# Minibinder design against an AHH domain-containing protein

The target was an AHH domain-containing protein from Cellvibrionaceae, or possibly one domain of it.

Target sequence: SAIIFHDCIIQCCLSYAPFSMTLRLLLSWARVRIDDPHNGCWLPRDWEDRLQMPNHLRNAVPHRRIHHRQYYLWLNARIQPALIRTPDQLVNVLRLIRVALQSGAVPPNVMPRTGR

Starting binder: SEEEAEELVRKLSPEQMQRFMVLGKPFEDRAKAAAASGSEEARKYASDEFQWREAEKMIQMVMREDAQ

Here is the predicted structure of the unmutated complex.
Amino acid sequence: SAIIFHDCIIQCCLSYAPFSMTLRLLLSWARVRIDDPHNGCWLPRDWEDRLQMPNHLRNAVPHRRIHHRQYYLWLNARIQPALIRTPDQLVNVLRLIRVALQSGAVPPNVMPRTGR
Amino acid sequence: SEEEAEELVRKLSPEQMQRFMVLGKPFEDRAKAAAASGSEEARKYASDEFQWREAEKMIQMVMREDAQ
Repeated sequence: SAIIFHDCIIQCCLSYAPFSMTLRLLLSWARVRIDDPHNGCWLPRDWEDRLQMPNHLRNAVPHRRIHHRQYYLWLNARIQPALIRTPDQLVNVLRLIRVALQSGAVPPNVMPRTGR
Repeated sequence: SEEEAEELVRKLSPEQMQRFMVLGKPFEDRAKAAAASGSEEARKYASDEFQWREAEKMIQMVMREDAQ
């Protein structure tokens, strides 16, 4: 019944993909806890719940539409070793990902619209 | 193990962490491809146990390359 969810950008759950381990170790290296607000992102639950969001979240990627392989590939591509040499640079990359998710500025295959 | 990998990775310099990420991303791509193949043998490359062991090996390799 909740219409908004707090999502971890770098996920602790490995049920979807083994490729999350490298990113989890990056968090550990930077001493950013998995539940740290810097690794967090508030998203609407699903497509229909966006109508009840503040204006800046009306185009946000729904929480239920991003936990799949195309999202994790996109996430991996955005977290590049050349861009991250300090913990603060990691935090900034996470911030940019959060902005992209909350504004809906992601490729269509990252947030597929299931029929209906 | 996860705990061992996390302890090791925290010892890496920024340059070593960058090299670890370069090794880990192709490994993750291969593991994803294996998981998508659907065979039972291919799925072992996606297992948590295997992934943590491979992560430890890559971290240790990066550390050994700079050992002096």

All structures and binding effects here were predicted, not measured, and could be mistaken.

## Helix 2 and the neighboring loop

Round 1 made the binder changes Leu12→Phe, Glu28→Ile, Ala31→Met and Trp52→Pro, and binding was expected to fall far below the baseline, the starting design. Glu28 had hydrogen-bonded to the backbone and side chain of target Thr22, which isoleucine cannot do. Pro52 lost target Leu25 and may have distorted helix 4. Met31 reached target Pro18 and Phe19, but the whole pose shifted.

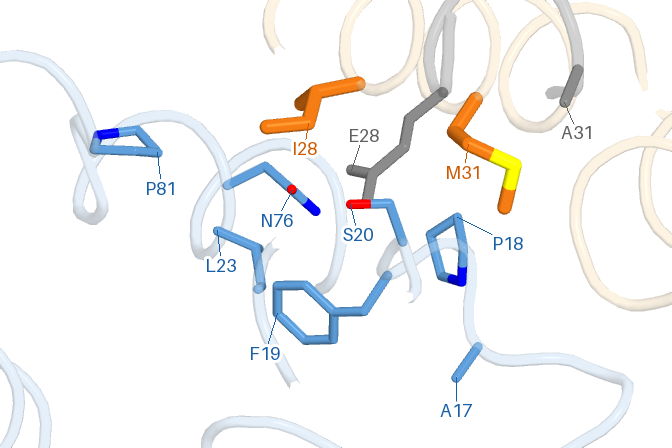
Glu28→Ile and Ala31→Met near target Pro18, Phe19 and Pro81, with old side chains gray, new ones orange and target residues blue. Throughout, dashed lines are the polar contacts of just the one model drawn; a bond that most other predictions lack is treated as absent in the text.

Given Val9→Ala, Ala36→Glu and Trp52→Phe in round 2, the binder was predicted to bind about as well as before, and the baseline stayed. Ala9 kept target Leu25 but no longer reached Ser28 or Trp29. Glu36 formed a salt bridge with target Arg69, while Phe52 preserved packing on target Met21 and Leu25 and added Arg24. Gains and losses may have canceled.

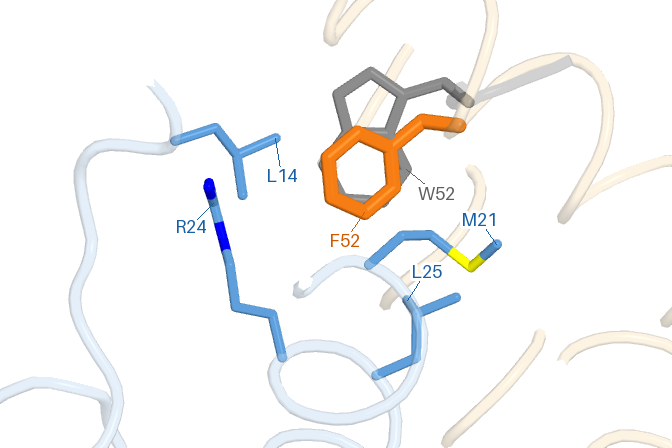
Trp52→Phe beside target Met21, Arg24 and Leu25.

In round 3, the complex bearing Leu12→Trp, Ala31→Ile and Ala46→Val was likely looser than the baseline. Position 12 bonded to target Trp29 through its backbone, so the larger ring added no contact. Ile31 found no steady partner, and Val46 only grazed target Leu14. These contacts did not explain the decline.

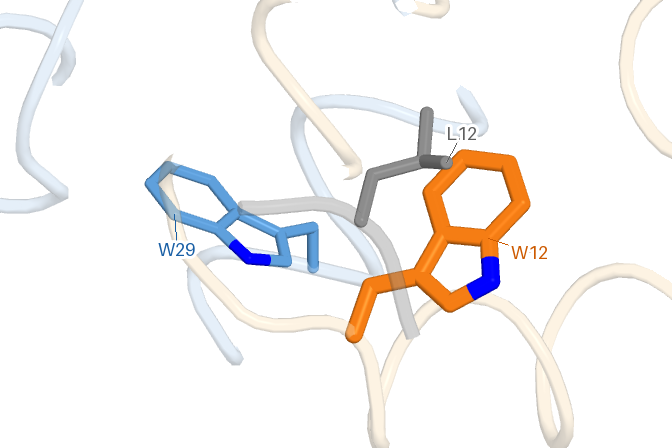
Leu12→Trp beside target Trp29.

With Lys25→Thr, Glu28→Leu and Ala36→Trp in round 4, binding was expected to decrease. Lys25 had hydrogen-bonded to the backbone of target Asn76 and Ile79, which the short threonine did not reach. Leu28 gave up the bonds to target Thr22. Trp36 settled against target Arg69 and Leu73, apparently too little to compensate.

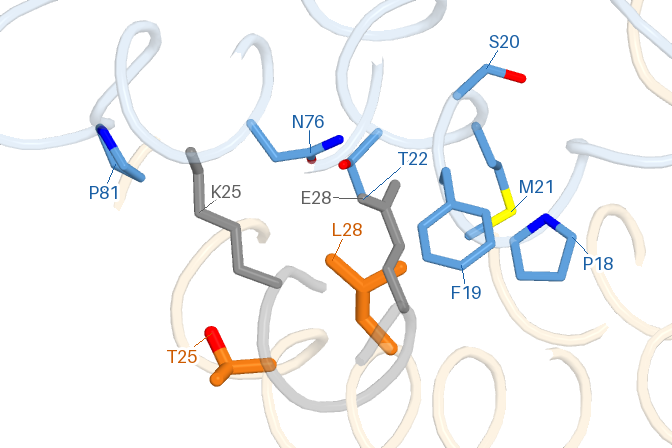
Glu28→Leu and Lys25→Thr near target Thr22, Asn76 and Pro81.

## Helix 1 and the flanking helices

Round 5 gave the binder Glu2→Arg, Glu6→Met, Val9→Leu and Ala36→Met, and it was predicted to bind far worse. No reliable pose emerged. Arg2 put a positive charge where Glu2 had paired with target Arg24, and Leu9 may have crowded the space by target Leu25, Ser28 and Trp29.

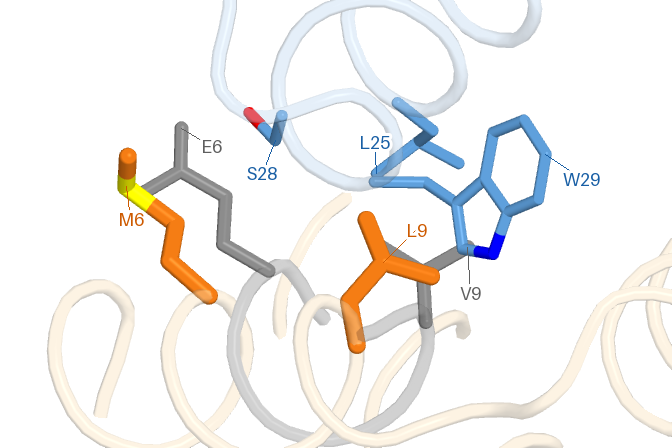
Val9→Leu and Glu6→Met near target Leu25, Ser28 and Trp29.

The round 6 complex, with Leu12→Ile, Ala36→Ile and Ile59→Thr, was likely much looser. Ile12 kept the backbone bond to target Trp29, Ile36 touched target Phe19, and position 59 had no steady contact either way. Binder Arg10 lost its hydrogen bond to target Ser28, and binder Glu28 lost target Phe19. Such modest shifts suggested that the binder's own packing might also have suffered.

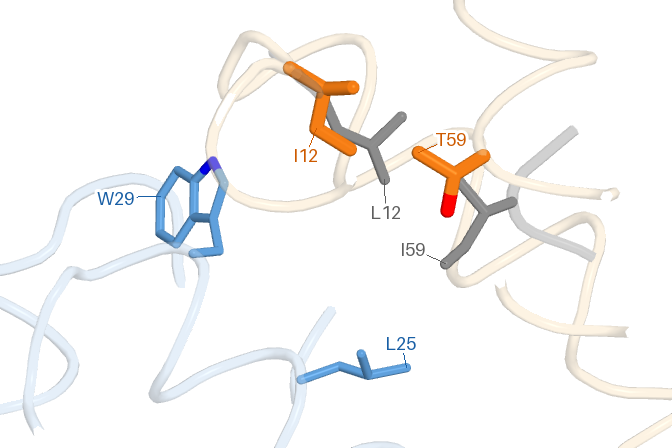
Leu12→Ile and Ile59→Thr with target Leu25 and Trp29.

Once Phe20→Trp, Lys25→Tyr and Lys32→Asp were introduced in round 7, binding was expected to stay about level. Trp20 covered target Thr22 as well as Leu25. Tyr25 lay against target Thr22, Leu23 and Asn76 and kept a bond to the Ile79 backbone, while Asp32 paired with target Arg69. The extra contacts brought no predicted gain, and the changes were not kept.

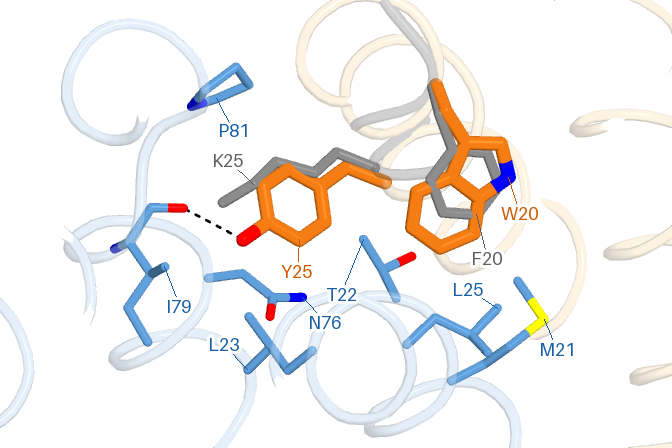
Lys25→Tyr and Phe20→Trp near target Thr22, Leu23, Leu25, Asn76 and Ile79.

With Glu6→Ser, Val9→Trp and Gln51→Tyr in round 8, the binder was likely to bind far worse, and it could not be placed with confidence. The original residues had contacted target Ser28, the Leu25–Trp29 patch and Pro18, respectively. Tryptophan may have been too bulky for valine's space, though it was not tested alone.

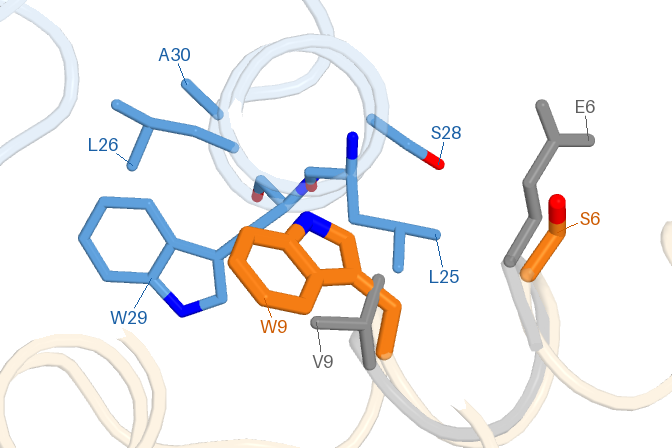
Val9→Trp and Glu6→Ser, overlaid on the baseline pose, near target Leu25, Ser28 and Trp29.

## The surface around target Thr22 and Leu25

In round 9, the complex bearing Glu6→Lys, Lys25→Phe and Trp52→Phe was likely tighter, and this variant became the baseline. Phe25 traded lysine's hydrogen bonds for broad packing on target Phe19, Thr22, Leu23, Asn76 and Pro81, a largely nonpolar surface suited to a flat ring. Lys6 added a backbone bond to target Ser28, and Phe52 again reached target Arg24. Elsewhere, binder Gly24 bonded through its backbone to target Thr22, and binder Asp48 paired with target Arg24. Phe25 was a plausible contributor, but the changes came together.

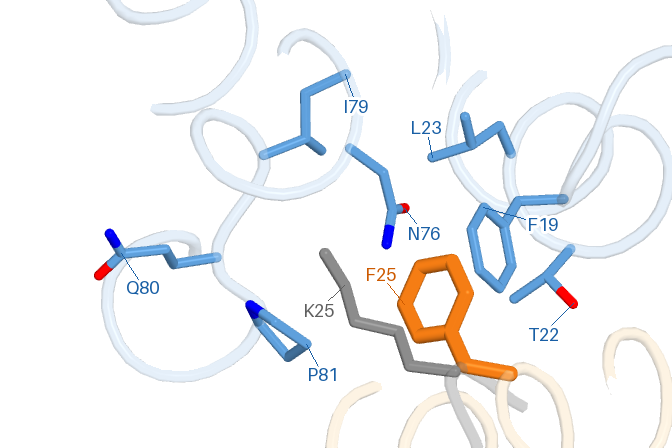
Lys25→Phe among target Phe19, Thr22, Leu23, Asn76 and Pro81.

After Leu12→Asn, Glu15→Asn and Phe52→Tyr in round 10, binding was expected to drop sharply. The binder had no dependable pose. Asn15 removed the charge that had paired with target Arg85, Asn12 made a hydrophobic position polar, and Tyr52 added a hydroxyl to the ring facing target Met21, Arg24 and Leu25. Any of these could have mattered.

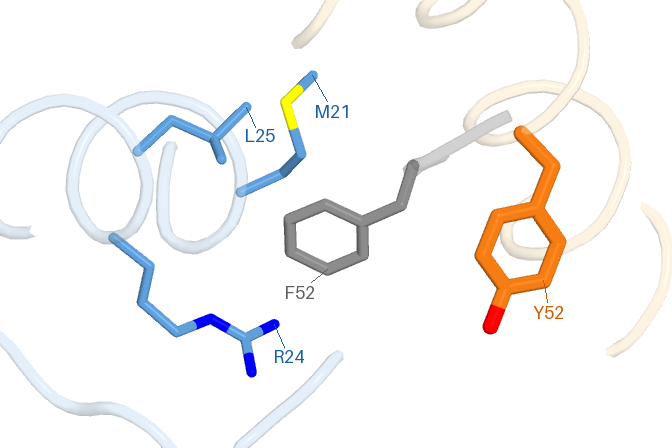
Phe52→Tyr, overlaid on the baseline pose, beside target Met21, Arg24 and Leu25.

Given Val9→Ile, Gln18→Phe and Glu28→Arg in round 11, the binder was predicted to bind worse. Ile9 kept valine's partners, and Phe18 added target Arg85 to its Pro81 contact. Arg28 bonded to target Asn76, abandoning glutamate's hydrogen bonds to the backbone of target Ser20, Met21 and Thr22. A carboxylate can accept bonds from backbone amides, whereas arginine's side chain is a donor. Binder Glu15 also lost its salt bridge.

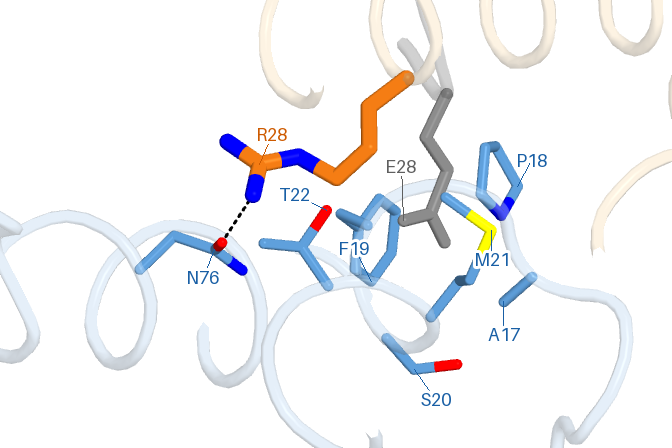
Glu28→Arg near target Ser20, Met21, Thr22 and Asn76.

The round 12 complex, carrying Gln18→Lys, Phe20→Tyr, Gly24→Asp and Ile59→Leu, was likely far looser. Its pose was too uncertain to read contacts from. Gly24 had brought the binder's backbone close to target Thr22, perhaps leaving no room for aspartate. Lys18 also placed a positive charge near target Arg85.

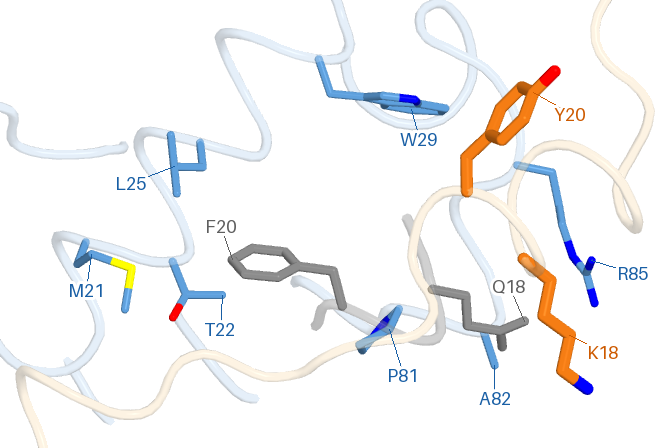
Phe20→Tyr and Gln18→Lys, overlaid on the baseline pose, near target Leu25, Pro81 and Arg85.

With Glu2→Ser, Glu15→Tyr, Phe20→Leu and Gly24→Tyr in round 13, binding was expected to decrease greatly. The salt bridges from positions 2 and 15 to target Arg24 and Arg85 disappeared, and Leu20 fell short of target Leu25. Tyr24 touched target Met21 but lost glycine's backbone bond to target Thr22, again consistent with little room there.

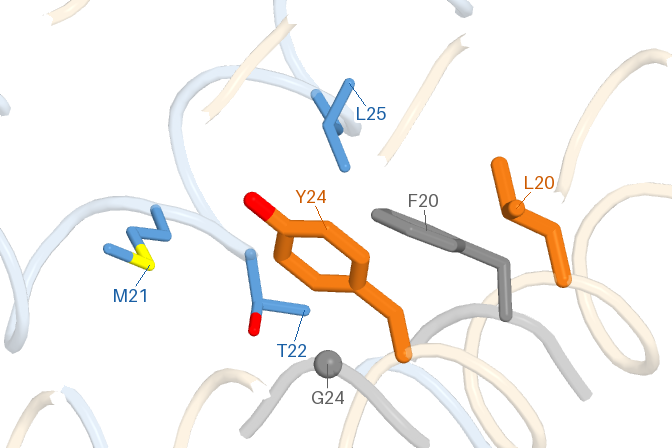
Gly24→Tyr and Phe20→Leu near target Met21, Thr22 and Leu25.

## Around target Arg24 and Trp29

Round 14 gave the binder Glu2→Met, Val9→Thr, Arg10→Phe and Phe27→Tyr, and it was likely to bind much as before, so the baseline stood. Thr9 kept target Leu25 and Trp29 and hydrogen-bonded to Ser28, possibly making up for Arg10's lost bonds to that residue. Phe10 still lay on target Arg31, and Tyr27 on target Met21. Binder positions 2 and 48 both lost their salt bridges to target Arg24, which therefore seemed dispensable here.

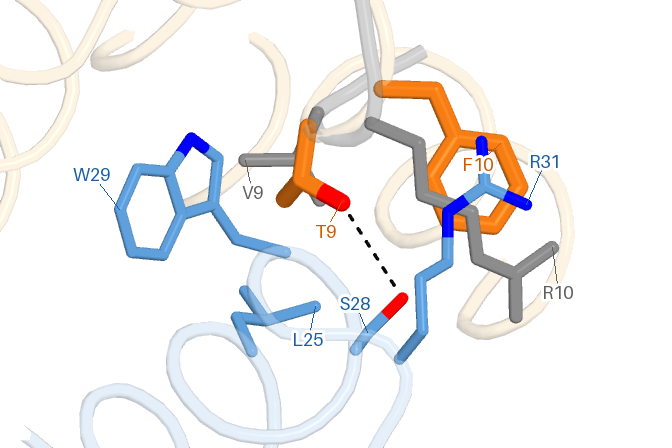
Val9→Thr and Arg10→Phe near target Leu25, Ser28, Trp29 and Arg31.

In round 15, the complex bearing Glu2→Lys, Arg10→Tyr, Pro14→Glu and Phe27→Tyr was likely much looser, with no convincing pose. Tyr27 and a ring at position 10 had just been tolerated, which made the other changes more suspect. Lys2 could repel target Arg24, and Glu14 removed the proline that had rested on target Trp29 and Arg85.

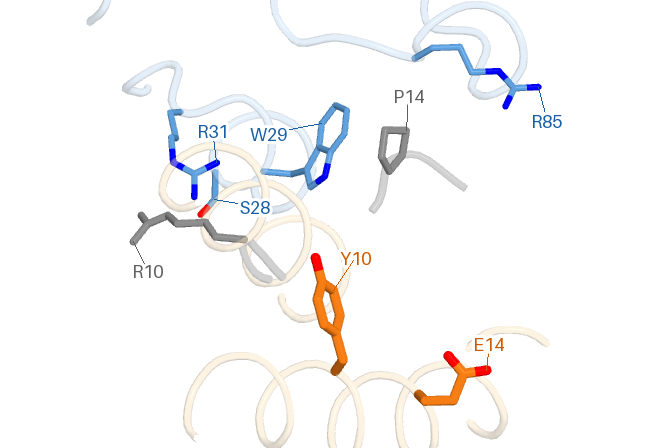
Arg10→Tyr and Pro14→Glu, overlaid on the baseline pose, near target Trp29, Arg31 and Arg85.

## Helices 2 and 4 around target Phe19

Once Glu2→Asp, Met17→Phe, Phe20→Leu and Glu28→Phe were made in round 16, binding was expected to fall steeply. Phe17 retained methionine's packing on target Leu26 and Trp29, but Asp2, Leu20 and Phe28 had no steady contacts. The glutamate's hydrogen bonds along target Ser20–Thr22 were gone, and binder Ala5 and Pro14 lost contacts too.

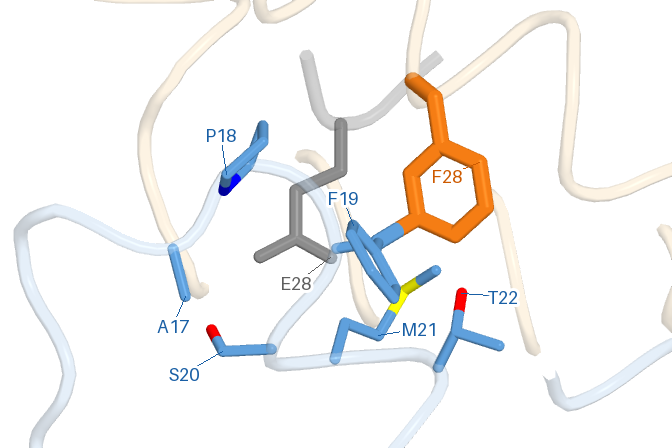
Glu28→Phe near target Phe19, Ser20, Met21 and Thr22.

Given Phe20→Gly, Phe25→Leu and Lys32→Arg in round 17, the binder was predicted to bind far worse, and no trustworthy pose was found. The variant removed the rings that had covered target Leu25 and the patch around target Leu23, and glycine may have weakened helix 2. Arg32 replaced a lysine bonded to target Ala17 and Ser20, with unknown effect.

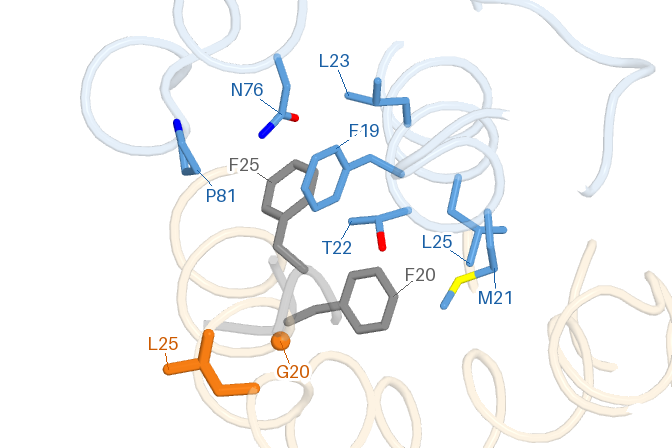
Phe25→Leu and Phe20→Gly, overlaid on the baseline pose, near target Thr22, Leu23 and Leu25.

The round 18 complex, with Val9→Ala, Lys32→Met and Glu49→Asp, was likely tighter and became the baseline. Met32 exchanged lysine's hydrogen bonds for packing on target Phe19, Arg69 and Leu73. A flexible, uncharged chain plausibly suited that greasy patch and its nearby positive charge. Ala9 touched only target Leu25, and Asp49 made no steady contact. Binder Met21 and Val22 gained target Ile79 and Pro81, respectively, so a small adjustment of the fit may have contributed.

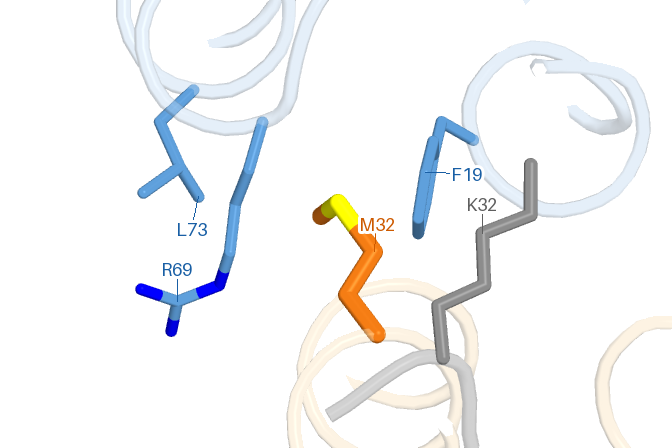
Lys32→Met beside target Phe19, Arg69 and Leu73, with the earlier binder overlaid on the variant's pose.

With Lys6→Gln, Pro26→Ala, Ala36→Glu and Gln51→Phe in round 19, binding was expected to increase, and all the changes were kept. Gln51 had touched only target Pro18, whereas Phe51 also covered the hydrophobic Phe19 and Met21. Gln6 kept packing on target Leu25 and Ser28 without the backbone bond, and Glu36 merely brushed target Arg69. Ala26 had no steady contact, but replacing proline may have regularized helix 2, where Glu28 gained a hydrogen bond to target Asn76. No single change could be credited.

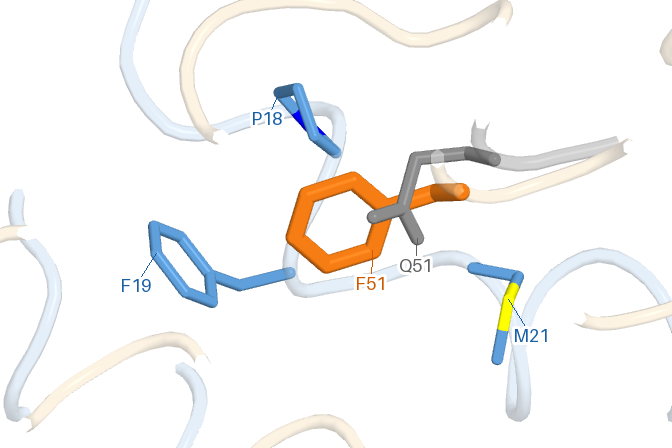
Gln51→Phe beside target Pro18, Phe19 and Met21.

## The whole interface

The round 19 design was the best overall, with a confidently modelled interface and far better predicted binding than the start. It carried Glu6→Gln, Val9→Ala, Lys25→Phe, Pro26→Ala, Lys32→Met, Ala36→Glu, Glu49→Asp, Gln51→Phe and Trp52→Phe.

Final binder: SEEEAQELARKLSPEQMQRFMVLGFAFEDRAMAAAESGSEEARKYASDDFFFREAEKMIQMVMREDAQ

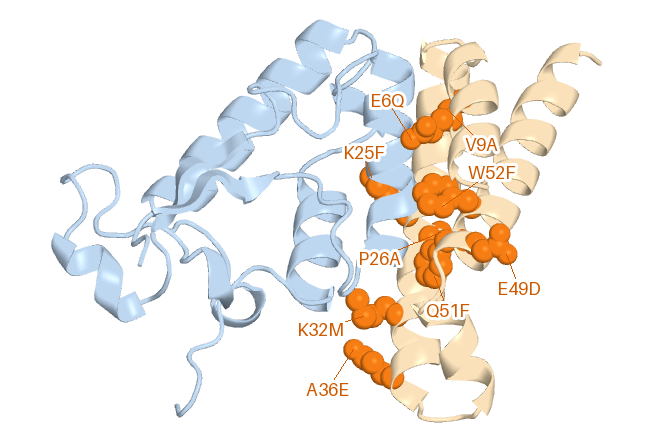
The final complex, with the target pale blue, the binder pale orange and side chains that differ from the start as orange spheres.

The predictions favored broad hydrophobic packing around a polar anchor, although combined changes leave each position's role an inference. The anchor was binder Glu28, bonded to target Met21, Thr22 and Asn76; every variant replacing it had worse predicted binding. Nearby, Gly24 apparently needed to stay small to keep its backbone against target Thr22.

Aromatic rings were favored at binder position 20, over target Leu25; at 25, over target Leu23 and Pro81; and at 51 and 52, around target Met21. Phenylalanine filled each in the best design. Methionine suited binder position 32, against target Phe19 and Leu73, while binder Pro14, Met17 and Met21 covered target Trp29, Leu26 and Pro81. Alanine, valine or threonine fitted at binder position 9.

The predictions argued against larger residues at binder positions 9 and 24, nonaromatic replacements for Phe20 or Phe25, a positive charge at position 2 facing target Arg24, and replacing Leu12, whose side chain may support the binder's own fold. Added salt bridges to target Arg69 came with no clear gain; the predicted improvements came with wider nonpolar coverage and Glu28 left in place.